# Fitting a helical minibinder to a GRAM domain-containing protein

A phenylalanine on a loop marked the binding site on the target, a GRAM domain-containing protein from Eubacteriales. Both helices and the tail of a 69-residue minibinder gathered around its ring, and the helices also lay against the neighbouring strands. All structures and binding effects described here were computed, not measured.

Target sequence: MEEKIIMQGIANRVKSTFNVQNGYGILTNQRFIYSKHSLAKIALIGVLVNLTKGDYEFDIPLSEIKEITRGKQGISKNVLVITKKNDETFKFAVTKYIEWEIAFKNLLLNS

Starting binder: DKKMKKKLQKIAKTLAQIVYLLIELLEKSESSEDAKKIRKAIAILSDINQFLYKFLRENFGKPDGDVDD

A model of the two together, with the target as the first chain:
Amino acid sequence: MEEKIIMQGIANRVKSTFNVQNGYGILTNQRFIYSKHSLAKIALIGVLVNLTKGDYEFDIPLSEIKEITRGKQGISKNVLVITKKNDETFKFAVTKYIEWEIAFKNLLLNS
Amino acid sequence: DKKMKKKLQKIAKTLAQIVYLLIELLEKSESSEDAKKIRKAIAILSDINQFLYKFLRENFGKPDGDVDD
């Protein structure tokens, strides 16, 4: 099946109370991709070119995802929490949390 | 030296909180010009927070109560 972009946007990785990392999240029909590239650079190069080159920080295949939950960090209530089947967790401060949750759940139901 | 570590830890925590506030503001922004400025501010402050966090760990050890995810 050809990889398609389902949703994308700002996703700042929450690494700890003291450490937040600028980033961009890309959800495809196969995986969630975390990139440190700015929106301007991604728009110039193209999202598909970045995916093909492996020019991103890491990805999480949908098959490895156990659940998606809503977290909080400090004053933020828009924390996307991705829990892998091995219980490893990743937290991202996003805009439009509900849209992310719906997109993930639709994809996980169809897998 | 403990006093400097605590001051820097407070700054790092505050920077992270400001970034989270800006992300909330970005979600509510209706102006593309304002959204562009807010995204730039988020990127700059996140980079400063990353630098400060690394500086803290290298020079003062792990921040008090820090739990890496």

Each mutant was compared with the reference, meaning the best design so far. Residues belong to the binder unless marked as the target's.

## The phenylalanine loop and its neighbouring strands

The first swap, P63E, replaced a tail proline that rested against target F18. The prediction flagged a drop in affinity. No reliable bound structure emerged, but a charged glutamate was plausibly a poorer neighbour for the aromatic ring than proline.

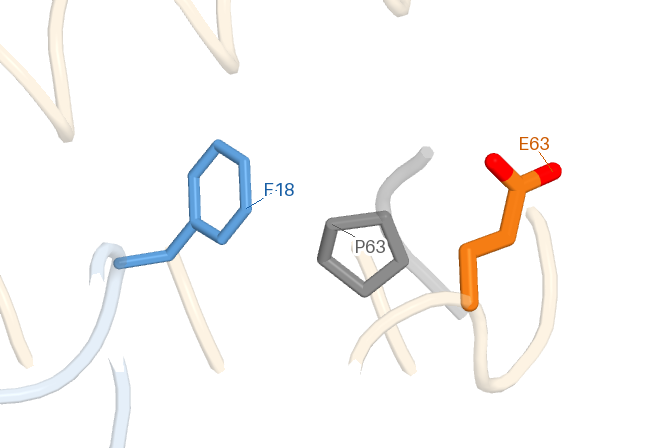
P63E overlaid on the reference pose beside target F18, with the old side chain gray, the new one orange and the target blue. Only one of the repeated predictions is pictured each time, with dashes for its possible hydrogen bonds; the description keeps to bonds found in a majority of the models.

A12I enlarged a helix 1 alanine that also touched target F18. If adopted, the swap was expected to roughly match the reference in binding. Isoleucine still met the ring, while V19 and N49 lost their packing against target V20, so the extra bulk apparently bought nothing.

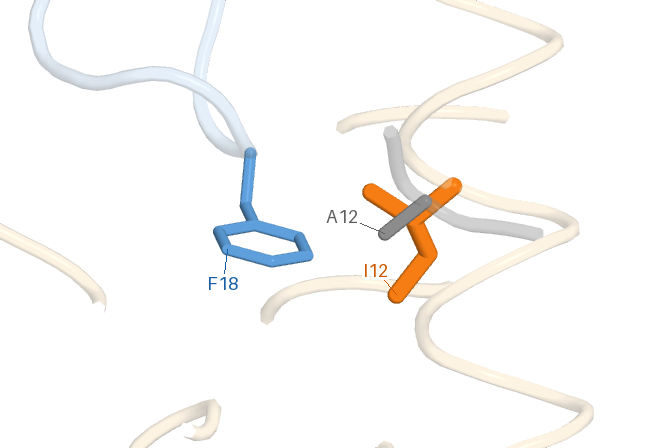
A12I beside target F18.

S46I removed a helix 2 serine that hydrogen-bonded to target N12 and lay against target N22. This mutant's binding was predicted to be weaker than that of the reference. Its placement was uncertain, but isoleucine lacks a hydroxyl and probably suited these polar neighbours poorly.

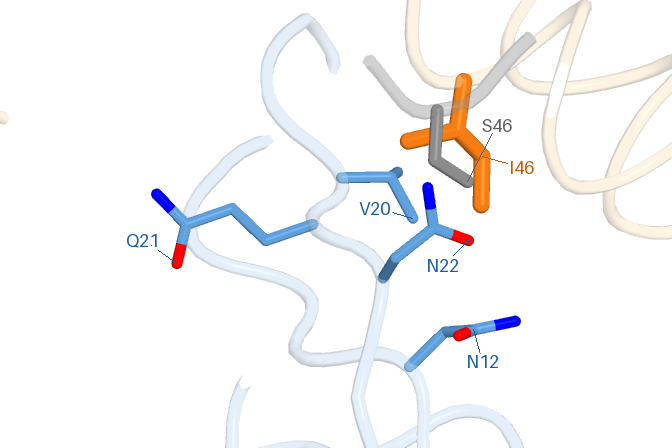
S46I with target N12, V20, Q21 and N22.

L26V+S46V changed the same serine and shortened a helix 1 leucine that touched target I10 and T95. After these swaps, the binder was predicted to hold on more loosely. There was no trustworthy pose to inspect; the missing hydroxyl, the shorter reach at position 26, or both could have been responsible.

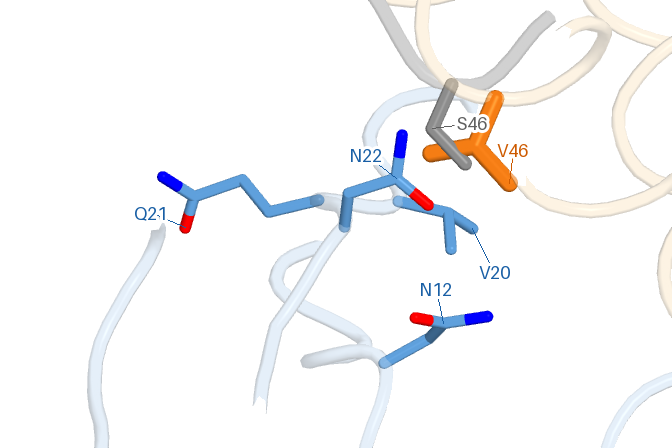
S46V with target N12, V20, Q21 and N22.

Q9K+N49Y replaced a helix 1 glutamine next to target F18 and a helix 2 asparagine that hydrogen-bonded to the backbone of target F18 and V20. Affinity was estimated to be far lower than that of the reference. The complex could not be modelled with confidence. Loss of the backbone bonds was a plausible cause, although the lysine may have contributed.

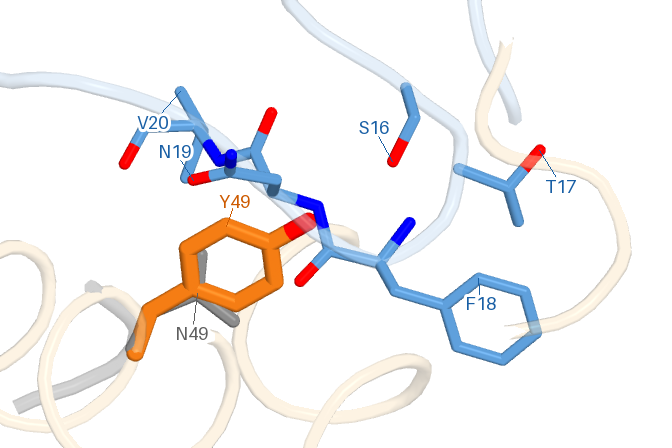
N49Y overlaid on the reference pose, with target S16 through V20.

K37I altered a helix 2 lysine that had no lasting contact with the target. Following the swap, the modelled complex showed essentially unchanged binding. Isoleucine found no steady partner either, and Q50 lost its hydrogen bond to target N19 at no evident cost.

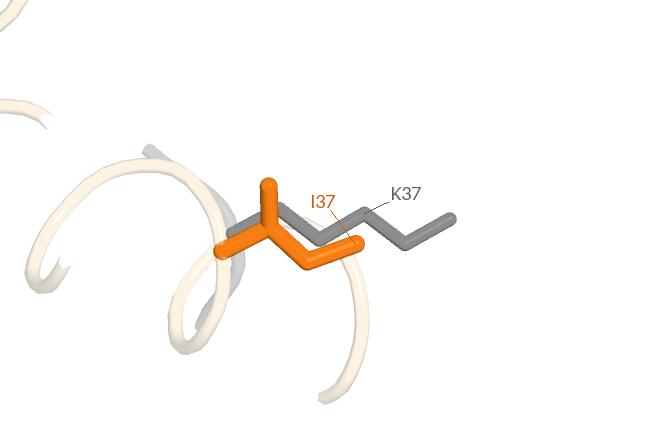
K37I, with no target residue near enough to draw.

N49F replaced only the asparagine that bonded to the backbone of target F18 and V20. Predicted affinity fell steeply, and no dependable pose was found. Position 49 therefore mattered on its own, probably because a bulky ring could not reproduce the amide's hydrogen bonds.

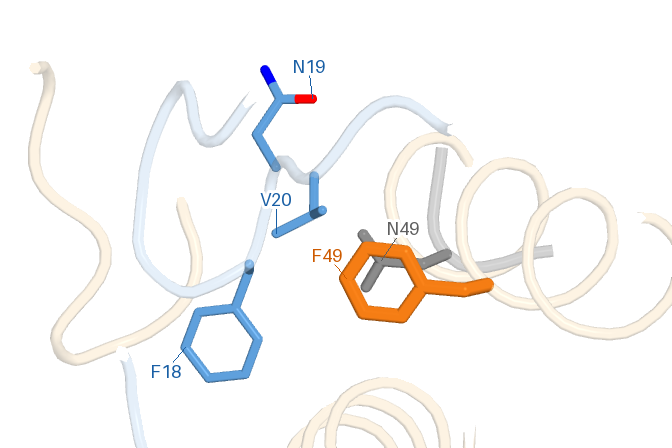
N49F with target F18, N19 and V20.

S46F+P63F put aromatic rings in place of the serine bonded to target N12 and the proline beside target F18. Had these swaps gone ahead, the reference was expected to be much the better binder. The pose was unresolved and the effects inseparable, though the result fitted a preference for a small polar residue at position 46.

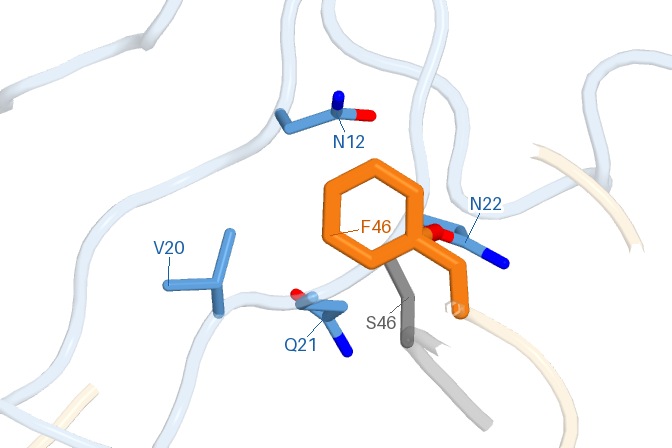
S46F with target N12, V20, Q21 and N22.

## The target's I75 loop and the binder's tail

Q17N, made with the starting design still the reference, shortened a helix 1 glutamine that only grazed target I75. This mutant's computed binding was far stronger. Asparagine packed against target I75 and hydrogen-bonded to its backbone, although E27 lost its bond to target N78. Removing a methylene probably set the amide at a better distance from that backbone. The mutant became the reference.

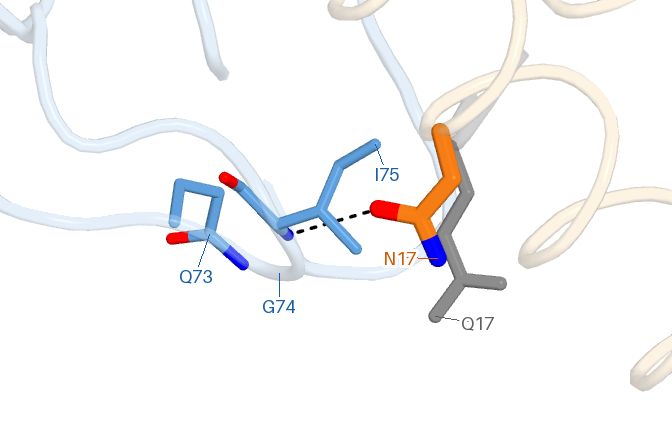
Q17N with target Q73, G74 and I75.

D68Q+D69Y replaced the terminal aspartates, of which D68 brushed target K15 and S16, and D69 brushed target K15. After the swaps, the binder was predicted to hold on more tightly. Q68 remained peripheral, but Y69 packed against target V14, K15, S16, Q73 and K91, hydrogen-bonded to target Q73, and paired backbone to backbone with target K15. D66 and V67 gained hydrogen bonds to target T17, which K13 no longer touched. The contacts suggested that tyrosine anchored the tail, though neither swap was tested alone. Both joined Q17N in the reference.

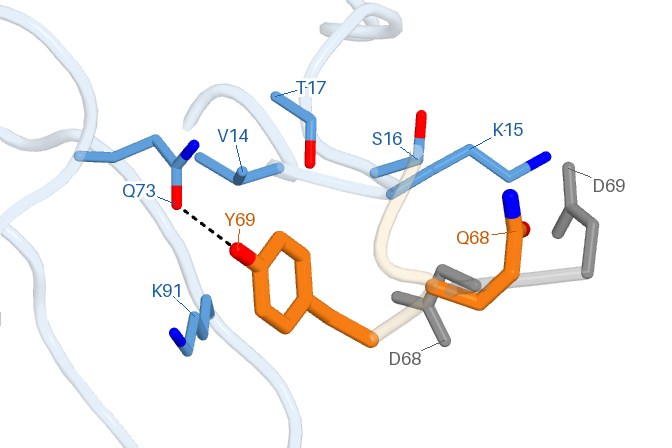
D68Q+D69Y with target V14 through T17, Q73 and K91, the old binder overlaid on the new pose.

## Along the helix faces and the tail

V19R+R39M changed a helix 1 valine touching target V20 and a helix 2 arginine touching target L39. Affinity was estimated to be far below that of the reference. No convincing pose was obtained. Forcing a long, charged side chain into the valine's nonpolar contact was a possible cause, but R39M could not be excluded.

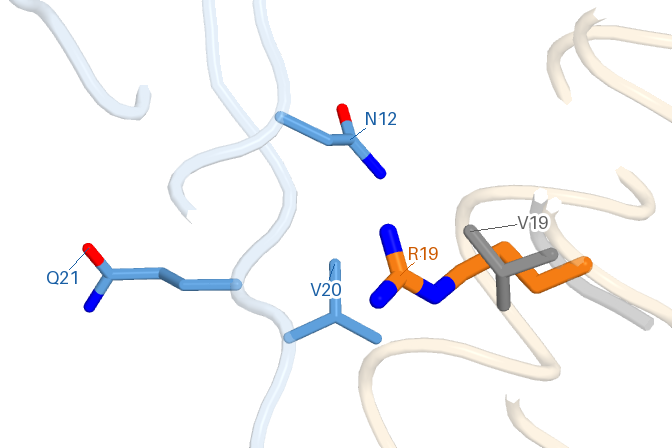
V19R overlaid on the reference pose, with target N12, V20 and Q21.

A16V enlarged a helix 1 alanine that scarcely reached target V20. Following the swap, predicted binding was about the same. Valine met target F18 and V20, and Q50 and D66 gained hydrogen bonds, but A12, Y20 and N49 lost packing on those same target residues. Gains and losses seemed to cancel, and the swap was not kept.

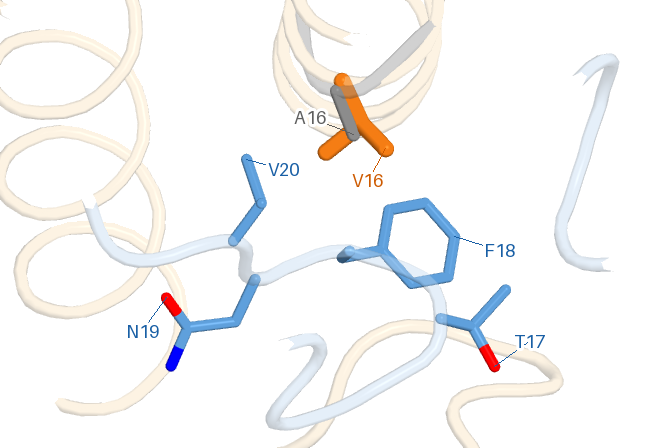
A16V with target T17, F18, N19 and V20.

R39I+Y69Q replaced the arginine beside target L39 and the tyrosine nestled among target V14, K15, S16, Q73 and K91. The prediction registered lower affinity. I39 made no stable contact, while Q69 retained only the backbone bond to target K15 and packing on target K15 and K91. D66 and V67 lost their bonds to target T17, suggesting a looser tail, though either swap could have contributed.

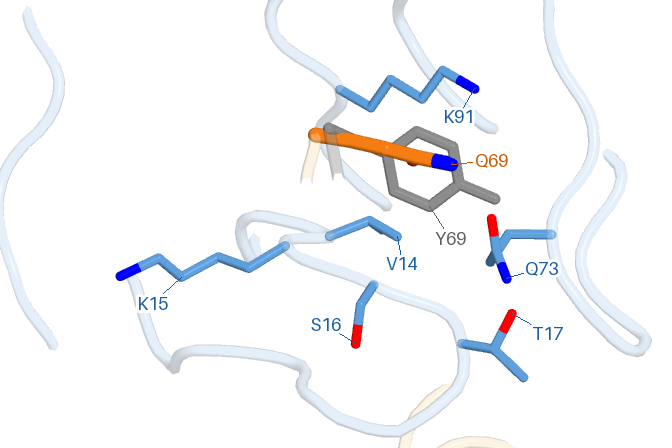
Y69Q with target V14 through T17, Q73 and K91.

I23L+D66S altered a helix 1 isoleucine lying against target N12, A93 and V94, and a tail aspartate that bonded to target S16 and T17 and touched target F18. With these swaps in place, the mutant was expected to bind far less well than the reference. Leucine shifted to target I10, A93 and T95, and serine merely skimmed target K15 and S16. Lost tail bonds and altered helix packing were both credible causes, despite new bonds from Q50.

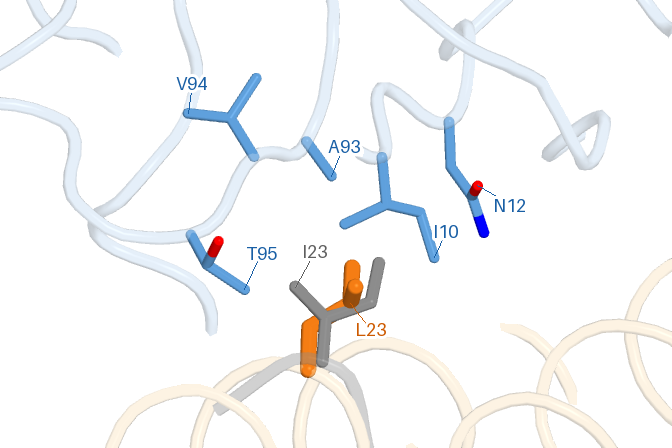
I23L with target I10, N12, A93, V94 and T95.

A43T+Q50S changed an alanine just within reach of target N22 and a glutamine bonded to target Q21, both on helix 2. This mutant's modelled binding was on par with the reference. Threonine packed against target N22, and S50 and S46 gained hydrogen bonds to the target's backbone. These may only have offset the lost glutamine contacts, and the reference stayed as it was.

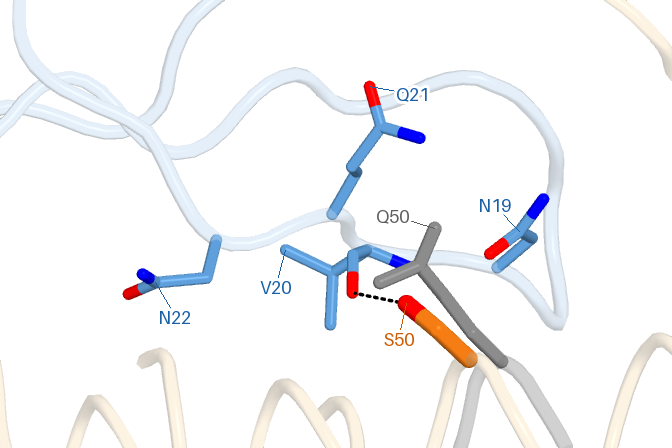
Q50S with target N19, V20, Q21 and N22.

R39E+Y69D put acids in place of the arginine next to target L39 and the tyrosine spanning target K15, Q73 and their neighbours. Afterwards, the binder's predicted grip was looser. E39 had no steady partner, D69 held only target K15, and the tail's bonds to target T17 vanished again. Aspartate apparently could not replace the ring even near lysines, though the change at position 39 again clouded the cause.

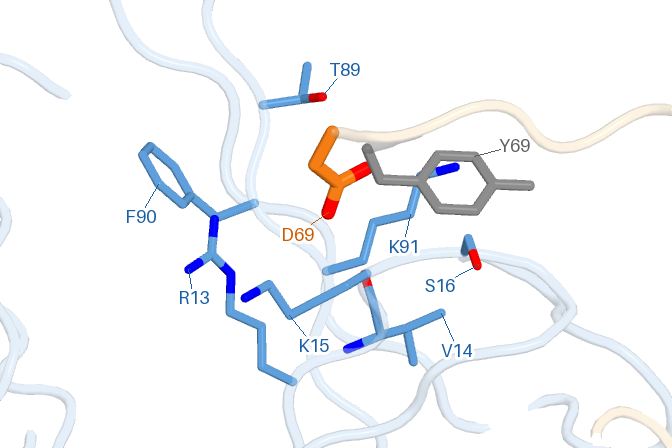
Y69D with target R13 through S16 and T89 through K91.

L21I+P63I replaced a helix 1 leucine on target I75 and the proline on target F18. Estimated affinity was lower than that of the reference. Both isoleucines kept those partners, but packing was lost between A12 and target F18, N17 and target I75, and R39 and target L39. The new shapes may have nudged the binder out of its fit.

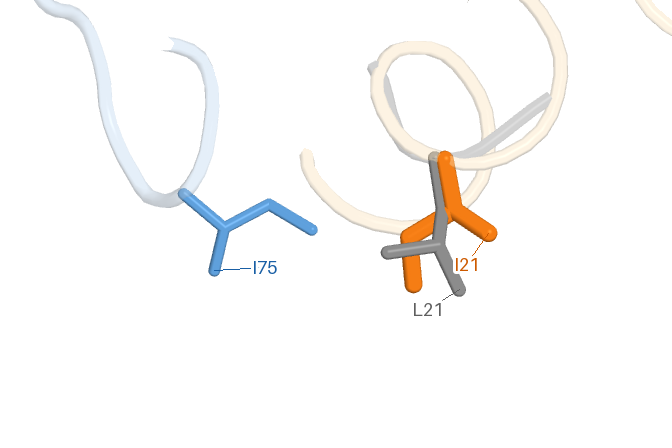
L21I beside target I75.

E27K reversed the charge of a helix 1 glutamate that touched target T95 and hydrogen-bonded to the backbone of target K96. Following the swap, the modelled complex showed severely impaired binding. Lysine lay against target K96 without that bond. It probably suffered both from being unable to accept a hydrogen bond and from facing another positive charge.

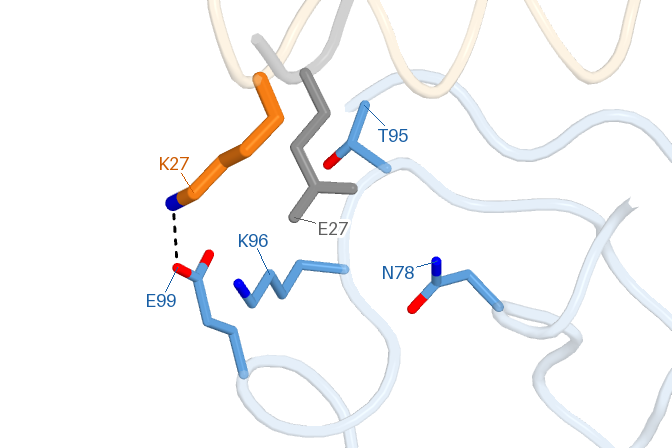
E27K with target N78, T95, K96 and E99.

N49S shortened the asparagine bonded to the backbone of target F18 and V20. Predicted affinity went down. Serine kept only the bond to target V20, suggesting that this position needed the amide's reach as well as its polarity.

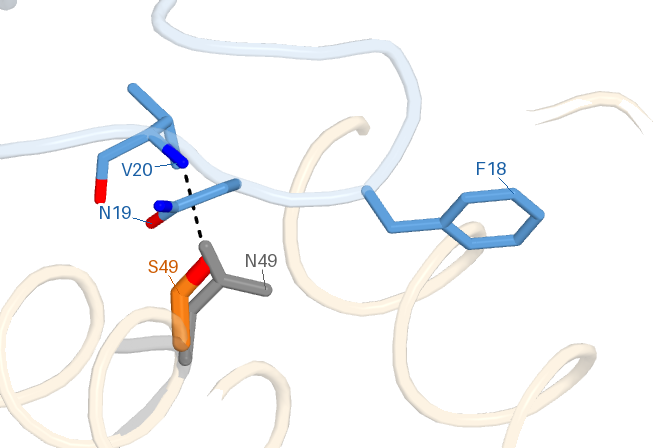
N49S with target F18, N19 and V20.

## The whole interface

The best design carried Q17N+D68Q+D69Y. It was predicted to bind far better than the starting design, with a confidently modelled interface.

Final binder: DKKMKKKLQKIAKTLANIVYLLIELLEKSESSEDAKKIRKAIAILSDINQFLYKFLRENFGKPDGDVQY

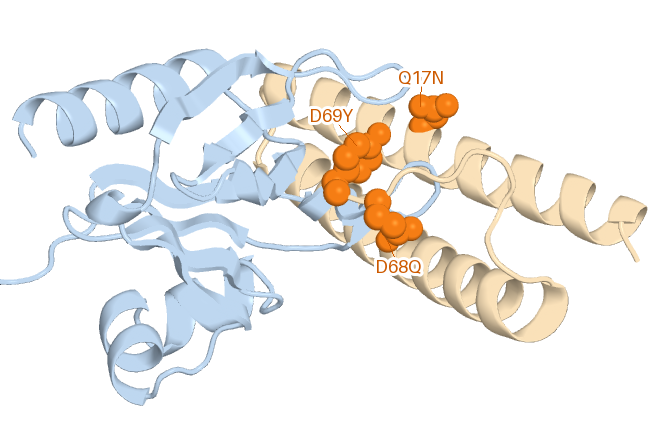
The final complex, with the target pale blue, the binder pale orange and the side chains of Q17N+D68Q+D69Y as orange spheres.

The predictions favored polar side chains sized to reach the target's backbone: asparagine at 17 for target I75, asparagine at 49 for target F18 and V20, and glutamate at 27 for target K96. They also favored serine at 46 for target N12 and proline at 63 against target F18. Paired swaps supported, less directly, tyrosine at 69 and aspartate at 66 to fasten the tail, along with the nonpolar V19, L21, I23 and L26. Y20, I42 and Y53 supplied further packing but were never varied.

The predictions argued against aromatic rings or a shorter serine at 49, hydrophobic residues at 46, lysine at 27 and glutamate at 63. Extra bulk at 12 or 16 brought no computed gain. Overall, they favored a binder that kept its nonpolar fit while placing hydrogen-bonding groups precisely along the target's loops and strands.